Mutating a nanobody against a Sel1 repeat family protein

The target was a Sel1 repeat family protein from Gammaproteobacteria: MISFRTILTSCFLLFSFALQADFEEGEEANRKGDRATAFKEFQAASQAGDTRAYSKLGSMYLYGLGTETNYPMAYVWFALGMQAGDRYAERFRDTAAAAMPLEQIRHAEELLSEYQAKLGLPEPASK

The starting binder was a 124-residue nanobody (VHH): QVQLVESGGSLVQPGGSLRLSCAASGRTFGLAIMGWFRQAPGKEREFVAAILTFNGIINYADSAKGRFTLSRDNTKNTVYLQMNSLKPDDTAVYYCAAQENPLKFMSPTSYDYWGQGTQVTVSS

Co-folded model of the target and the binder:
């Protein structure tokens, strides 16, 4: 009988491989200029909580790589990158913010709260 | 305070390959985008490819996609442009460029620093 500890260790390793596979496929597609695949894989990795992919996804939204330019979504993913410790993401979030009127920034902040909840992250101070 | 030095430009036959390099020196911390433009005689400077130094995202011009590969030394401020399947239309001076503020990839006016250029000639 396989031990409970062995089963848990195997499941953790399989989740780690899944996160690594999406991210690594995105990296390969990025290097080759396959924008559609890079966007798809970095989006999948980001939605699965792979924080390495957050600022990459934000960049793809900011510059319209593999997707249409979307400043609110770029703002969201760079802000999540900041929260995950990517200290360079702030400059890129600010670039996205500079491209939006104030009302769109407010919309982007609502989206950010939704994504923080989906990813199980603490929200900024309310009110 | 940043100097960019290109190398690798040469004369090649159609279908040939070249590898260009660009080394950045000086105050290179904080460079956000590094990449390549080219200028054929009588034409405007045209975007080829560039990379975000902080996260490795690359943008290729449509004319470069599939034939050119941009890469960066993971610890240095050096970028490489591997150019395969070269055509006479690729004949140009190739310029390395960099920007500190991550503005537009494709606009030359967004770039703060420029190299001297390296000549690529594809014989016809």
């Amino acid at each position: 009988m396989i031990s409970f500890r062995t089963i848990l260790t195997s499941c953790f390793l399989l989740f780690s491989f899944a996160l690594q596979a999406d991210f690594e496929e995105g990296e390969e597609a990025n290097r080759k200029g396959d924008r559609a695949t890079a966007f798809k894989e970095f989006q999948a990795a980001s939605q699965a909580g792979d924080t390495r992919a957050y600022s990459k996804l934000g960049s793809m939204y900011l510059y319209g790589l593999g997707t249409e330019t979307n400043y609110p979504m770029a703002y969201v993913w760079f802000a999540l990158g900041m929260q995950a410790g990517d200290r360079y993401a702030e400059r890129f979030r600010d670039t996205a913010a500079a491209a939006m009127p104030l009302e769109q920034i407010r919309h982007a902040e609502e989206l950010l709260s939704e994504y923080q909840a989906k990813l199980g992250l603490p929200e900024p101070a309310s009110k | 305070q940043v100097q960019l030095v290109e190398s690798g430009g040469s004369l090649v036959q159609p279908g040939g390959s070249l590898r260009l390099s660009c080394a950045a020196s000086g105050r290179t911390f904080g460079l956000a985008i590094m990449g390549w433009f080219r200028q054929a005689p009588g034409k405007e400077r045209e975007f080829v490819a560039a990379i975000l130094t902080f996260n490795g995202i690359i943008n290729y011009a449509d004319s470069a996609k599939g034939r050119f590969t941009l890469s960066r030394d993971n610890t240095k401020n050096t970028v490489y442009l591997q150019m395969n399947s070269l055509k006479p239309d690729d004949t140009a001076v190739y310029y390395c460029a960099a920007q500190e503020n991550p503005l537009k990839f494709m606009s030359p006016t967004s770039y703060d620093y420029w190299g001297q250029g390296t000549q690529v000639t594809v014989s016809s």

Residues are numbered sequentially along each chain, without an antibody numbering scheme. All structures and binding effects described here are computed estimates that experiments would still have to confirm.

The site was largely helical. Binder CDR2 lay across target F42, S55, K56, S59, Y63, L65, Y88 and F92, and together with framework Y60 it formed hydrogen bonds to the target stretch from N30 to R35. CDR3 met target Y63, R91 and F92, and CDR1 also reached R91. Each round was compared with the working design, the best sequence up to that point.

Round 1. L52->N changed a CDR2 leucine that rested against target Y63 and F92. The variant ranked far lower. The nanobody adopted a different pose, in which N52 hydrogen-bonded to the backbone of target A98. A small polar amide was probably a poor replacement for a hydrocarbon side chain beside aromatic rings.

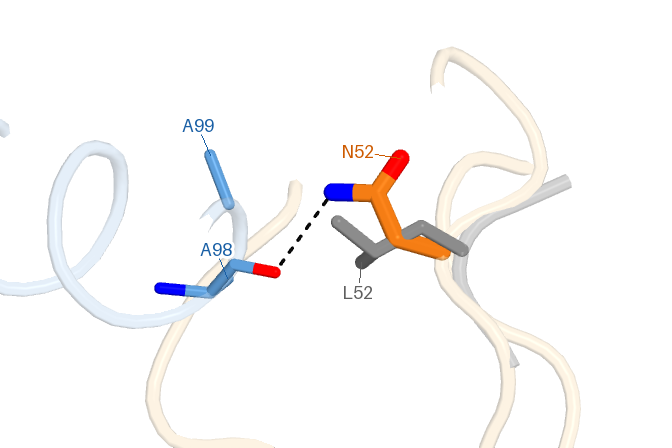
L52->N near target A98 and A99, with the old binder laid onto the new pose; old side chains are gray, new ones orange and target residues blue. These views use one predicted model apiece and draw its polar contacts as dashes; the description keeps to bonds found in a majority of the models.

Round 2. I58->T altered a CDR2 residue that bonded to target N30 through its own backbone. The mutation was predicted to be harmless, with no real gain, and was not kept. T58 retained that bond and added hydrogen bonds to the backbone and side chain of N30, while binder K65 came close to the like-charged target R35. The new bonds may only have repaid the cost of taking polar groups out of water.

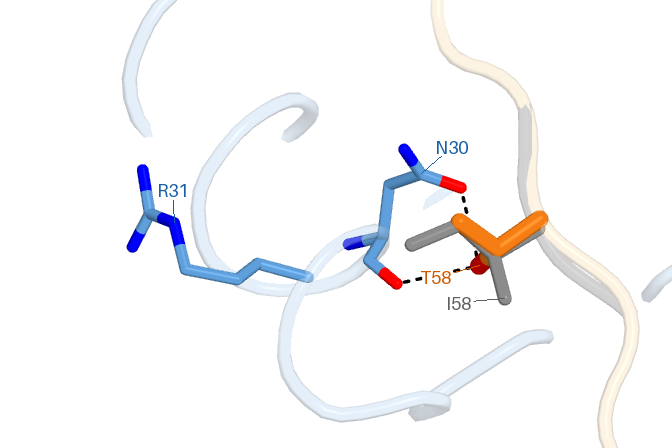
I58->T with target N30 and R31.

Round 3. L52->W put a large aromatic in place of the leucine touching target Y63 and F92. It was predicted to weaken binding greatly. W52 kept contact with Y63 alone. Binder F105 gained target L65, but binder Y60 lost its backbone bond to R35 and binder P102 lost its packing against R91. The indole was probably too bulky to fit without displacing its neighbors.

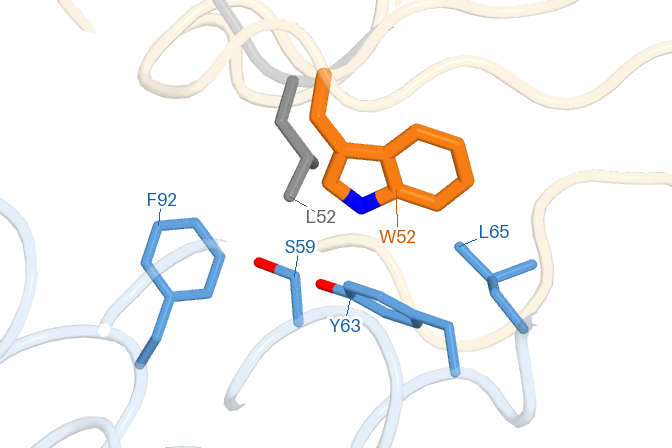
L52->W with target S59, Y63, L65 and F92.

Round 4. F29->S/G30->S changed CDR1, where F29 only grazed target Y88 and the backbone of G30 bonded to target R91. The pair was predicted to boost binding and became the working design. S29 had no stable contact, S30 only brushed R91, binder L103 lost its backbone bond to target Y63, and binder K65 approached target R35. These contacts did not explain the gain, and neither serine could be credited alone.

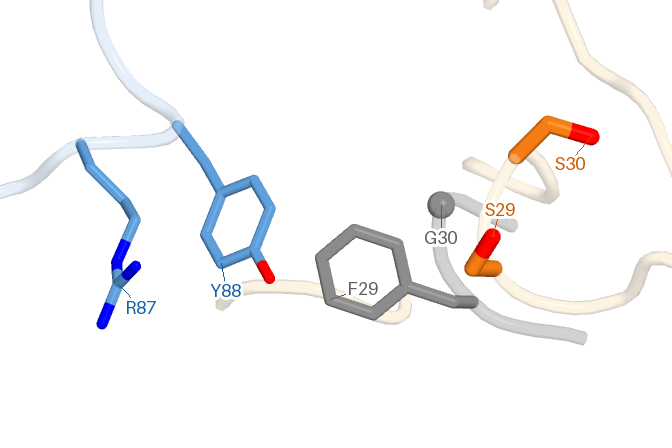
F29->S/G30->S with target R87 and Y88.

Round 5. S30->N/I57->L replaced the serine at the edge of target R91 and a CDR2 isoleucine seated against target F42, K56 and S59. This combination ranked lower. Binder N30 made only glancing contact with Y88 and R91, while L57 kept S59 but exchanged F42 and K56 for M60 and L65. Leucine branches farther from the backbone, which may explain the shift, but the loss could not be assigned to either mutation.

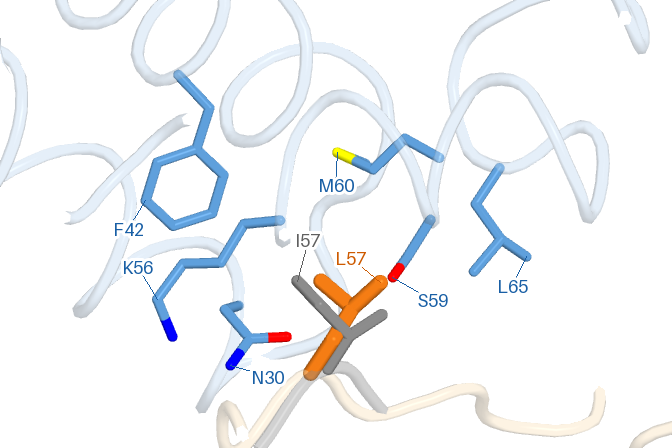
I57->L with target N30, F42, K56, S59, M60 and L65.

Round 6. G56->R/K104->Y replaced a CDR2 glycine whose backbone bonded to target N30 and a CDR3 lysine in marginal contact with target Y63. Predicted binding was sharply diminished. The pose changed, leaving R56 without a lasting partner. Y104 lay against target F78, D86, Y88, A89 and F92 and hydrogen-bonded to S55, D86 and the A89 backbone. Arginine may have crowded the glycine position, or tyrosine may have drawn CDR3 into a less favorable arrangement; the two were not tested separately.

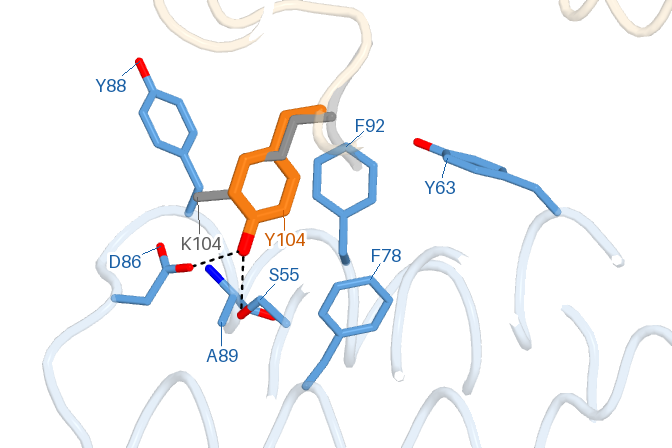
K104->Y with target S55, Y63, F78, D86, Y88, A89 and F92, with the old binder laid onto the new pose.

Round 7. I58->T was applied again, now alongside S29 and S30, at the isoleucine whose backbone bonded to target N30. This time it was predicted to be harmful. T58 formed the same additional bonds to N30 as in round 2, so the contacts did not account for the different result. In neither background did extra hydrogen bonding make a better design.

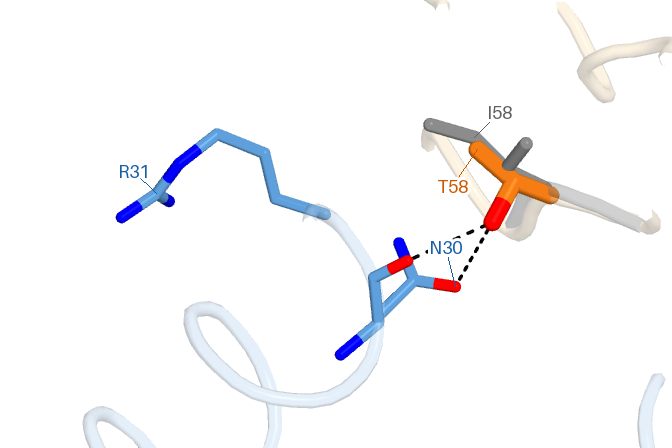
I58->T with target N30 and R31.

Round 8. N55->D/P102->V changed both CDR2 and CDR3. N55 lay against target K56 and hydrogen-bonded to it, to S59 and to the S55 backbone; P102 touched target F92 and bonded through its backbone to Y63. Together the mutations were predicted to weaken binding. D55 kept K56 and S59 but lost S55, as expected for a carboxylate that cannot donate a hydrogen bond. V102 touched F92 and T95 but lacked the Y63 bond. Binder I57 gained target M60, and binder L52 lost F92. Either mutation could have been responsible.

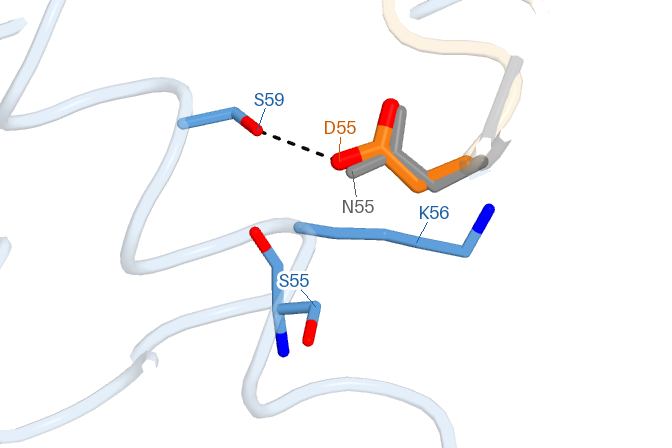
N55->D with target S55, K56 and S59.

Round 9. I57->T introduced a hydroxyl where isoleucine met target F42, K56 and S59. The design ranked lower. T57 held only S59, and a salt bridge that the working design made between binder D62 and target R35 disappeared. Threonine preserved the branching near the backbone but probably offered too little nonpolar surface.

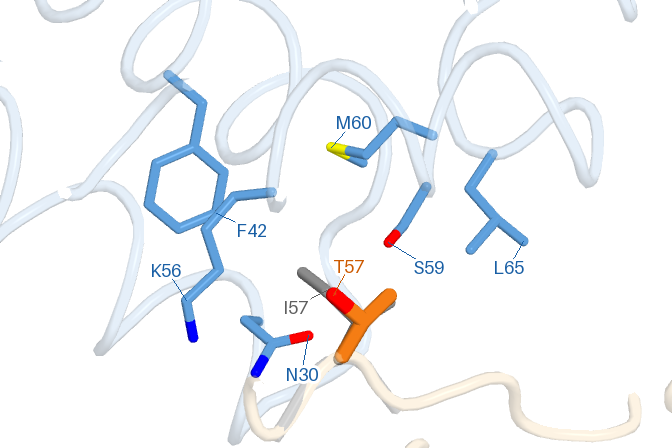
I57->T with target N30, F42, K56, S59, M60 and L65.

Round 10. I57->V removed one carbon from the same side chain, which faced target F42, K56 and S59. The ranking was essentially unchanged, and isoleucine stayed. V57 kept K56 and S59 but fell short of F42, and the backbone of binder S30 bonded to target R91. The D62 salt bridge was lost here too, so its absence alone was unlikely to explain round 9. Since valine and threonine are similar in shape, the comparison pointed to a preference for nonpolar character.

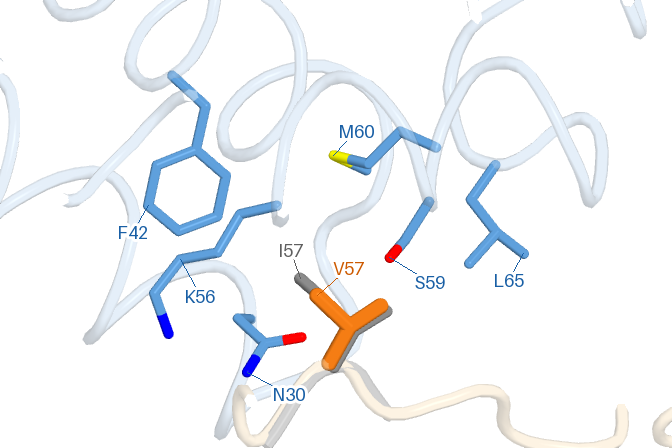
I57->V with target N30, F42, K56, S59, M60 and L65.

Round 11. I57->S placed a small polar residue at the position contacting target F42, K56 and S59. The mutation was predicted to be very harmful. S57 only skimmed target N30, K56 and S59, although binder S30 again bonded to R91. Serine probably left unfilled the space that isoleucine and valine had occupied.

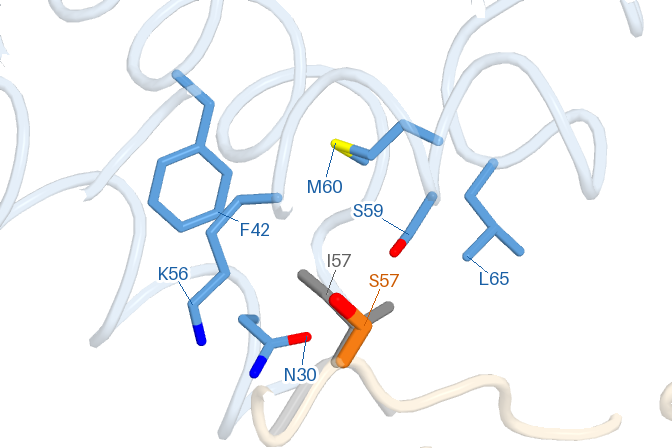
I57->S with target N30, F42, K56, S59, M60 and L65.

Round 12. I57->G removed the side chain that lay against target F42, K56 and S59. This variant ranked far below the working design. No reliable pose emerged, so its contacts could not be interpreted. Lost packing would fit the serine result, and the flexibility of glycine may also have loosened CDR2.

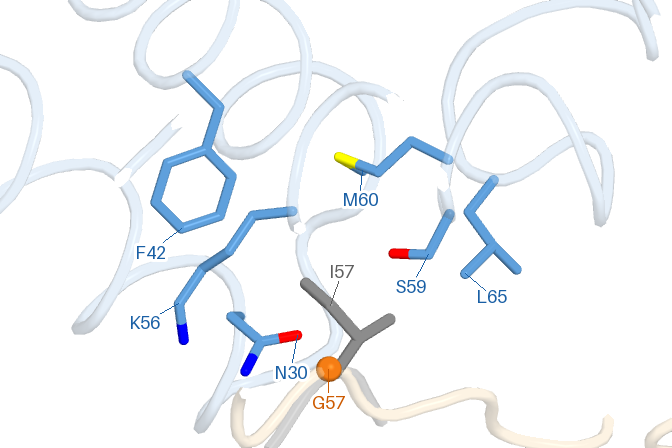
I57->G with target N30, F42, K56, S59, M60 and L65.

Round 13. P102->W replaced the CDR3 proline that touched target F92 and made a backbone bond to Y63. It was predicted to diminish binding. W102 preserved both interactions, added packing against target R91 and T95, and hydrogen-bonded to T95. The broader contact did not explain the decline. Proline restricts the backbone and may have helped to shape the loop, an inference also consistent with round 8.

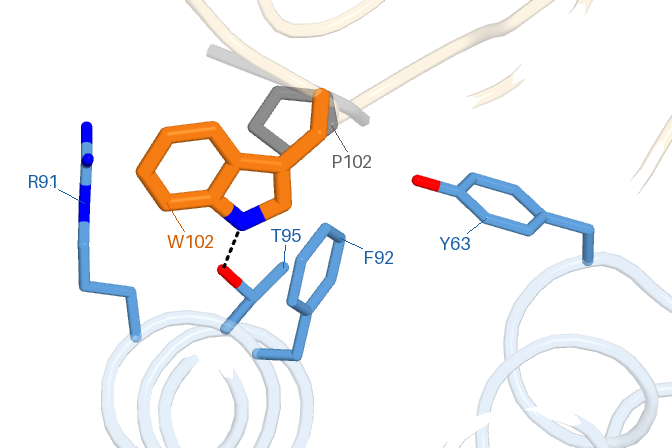
P102->W with target Y63, R91, F92 and T95.

Round 14. I57->L/L103->T changed the isoleucine against target F42, K56 and S59 and a CDR3 leucine that scarcely reached target Y63. The pair ranked about level with the working design and was not adopted. L57 again settled against S59, M60 and L65, and T103 remained peripheral. Leucine was therefore tolerable at 57 in this combination. S30->N might have caused the drop in round 5, or T103 might have offset a cost of L57 here.

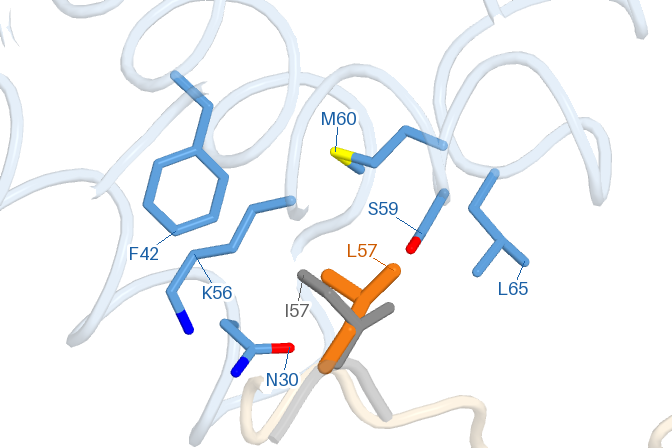
I57->L with target N30, F42, K56, S59, M60 and L65.

Round 15. L52->Q substituted a longer, polar side chain for the leucine adjoining target Y63 and F92. A large loss of binding was predicted. Q52 kept F92 and hydrogen-bonded to target S59 but gave up Y63. Binder N55 lost its packing against K56, and the D62 salt bridge broke. The backbone bond of binder P102 moved from Y63 to T95, while binder L103 and S30 gained backbone bonds to Y63 and R91. Taken with asparagine and tryptophan, glutamine suggested that this position needed both the size and the nonpolar character of leucine.

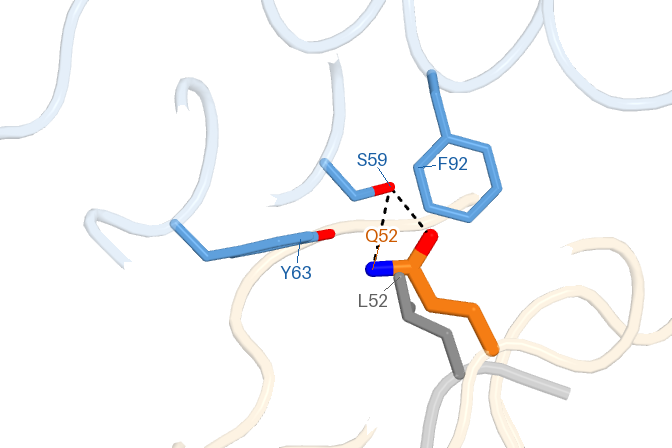
L52->Q with target S59, Y63 and F92.

Round 16. F105->L exchanged a CDR3 aromatic ring lying against target Y63 for an aliphatic side chain. The mutation was predicted to strengthen binding and was carried forward. L105 kept the Y63 contact. In CDR1, binder A32 and I33 now pressed against target F92, and the S30 backbone bonded to R91, while binder P102 lost its backbone bond to Y63. The smaller side chain may have let the neighboring loops settle closer to the target.

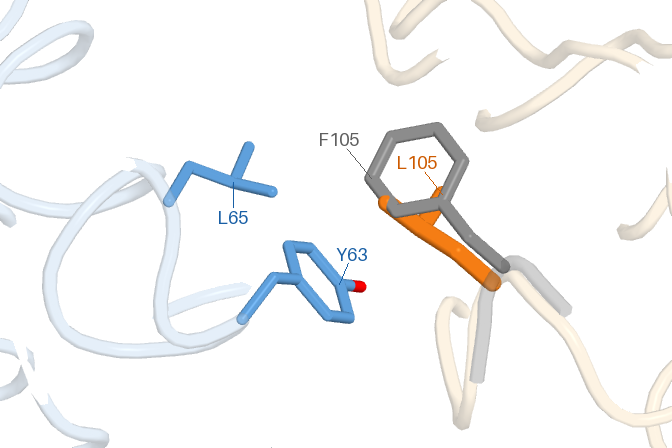
F105->L with target Y63 and L65.

The best design overall carried F29->S/G30->S/F105->L. It ranked far higher than the starting nanobody, and its interface was predicted with confidence.

Its sequence was: QVQLVESGGSLVQPGGSLRLSCAASGRTSSLAIMGWFRQAPGKEREFVAAILTFNGIINYADSAKGRFTLSRDNTKNTVYLQMNSLKPDDTAVYYCAAQENPLKLMSPTSYDYWGQGTQVTVSS

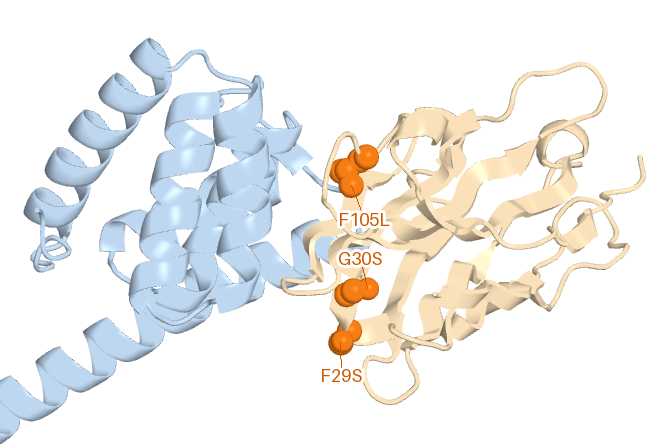
The final complex, with the target in pale blue, the binder in pale orange and side chains that differ from the start as orange spheres.

For this target, the predictions favored well-fitted nonpolar side chains around Y63 and F92, supplied by binder A32, I33, L52, F54, P102 and L105. Leucine was preferred at 52, proline at 102, and leucine over phenylalanine at 105. Position 57, facing target K56 and S59, called for a medium aliphatic residue: isoleucine or valine, and possibly leucine. The serines at 29 and 30 were favored as a pair, for reasons that remained unclear.

The modelled polar interface rested on binder N55 at target S55, K56 and S59, the backbones of G56 and I58 at target N30, N59 and D62 at target R35, and Y60 at target R31. Backbone bonds from CDR1 and CDR3 reached target Y63, R91 and T95. Binder N55 and G56 were each changed only in a pair that ranked lower, so retaining them was the cautious choice. The predictions argued against amides or tryptophan at 52, small polar residues or glycine at 57, and adding contacts for their own sake, since neither T58 nor W102 improved the ranking despite making more.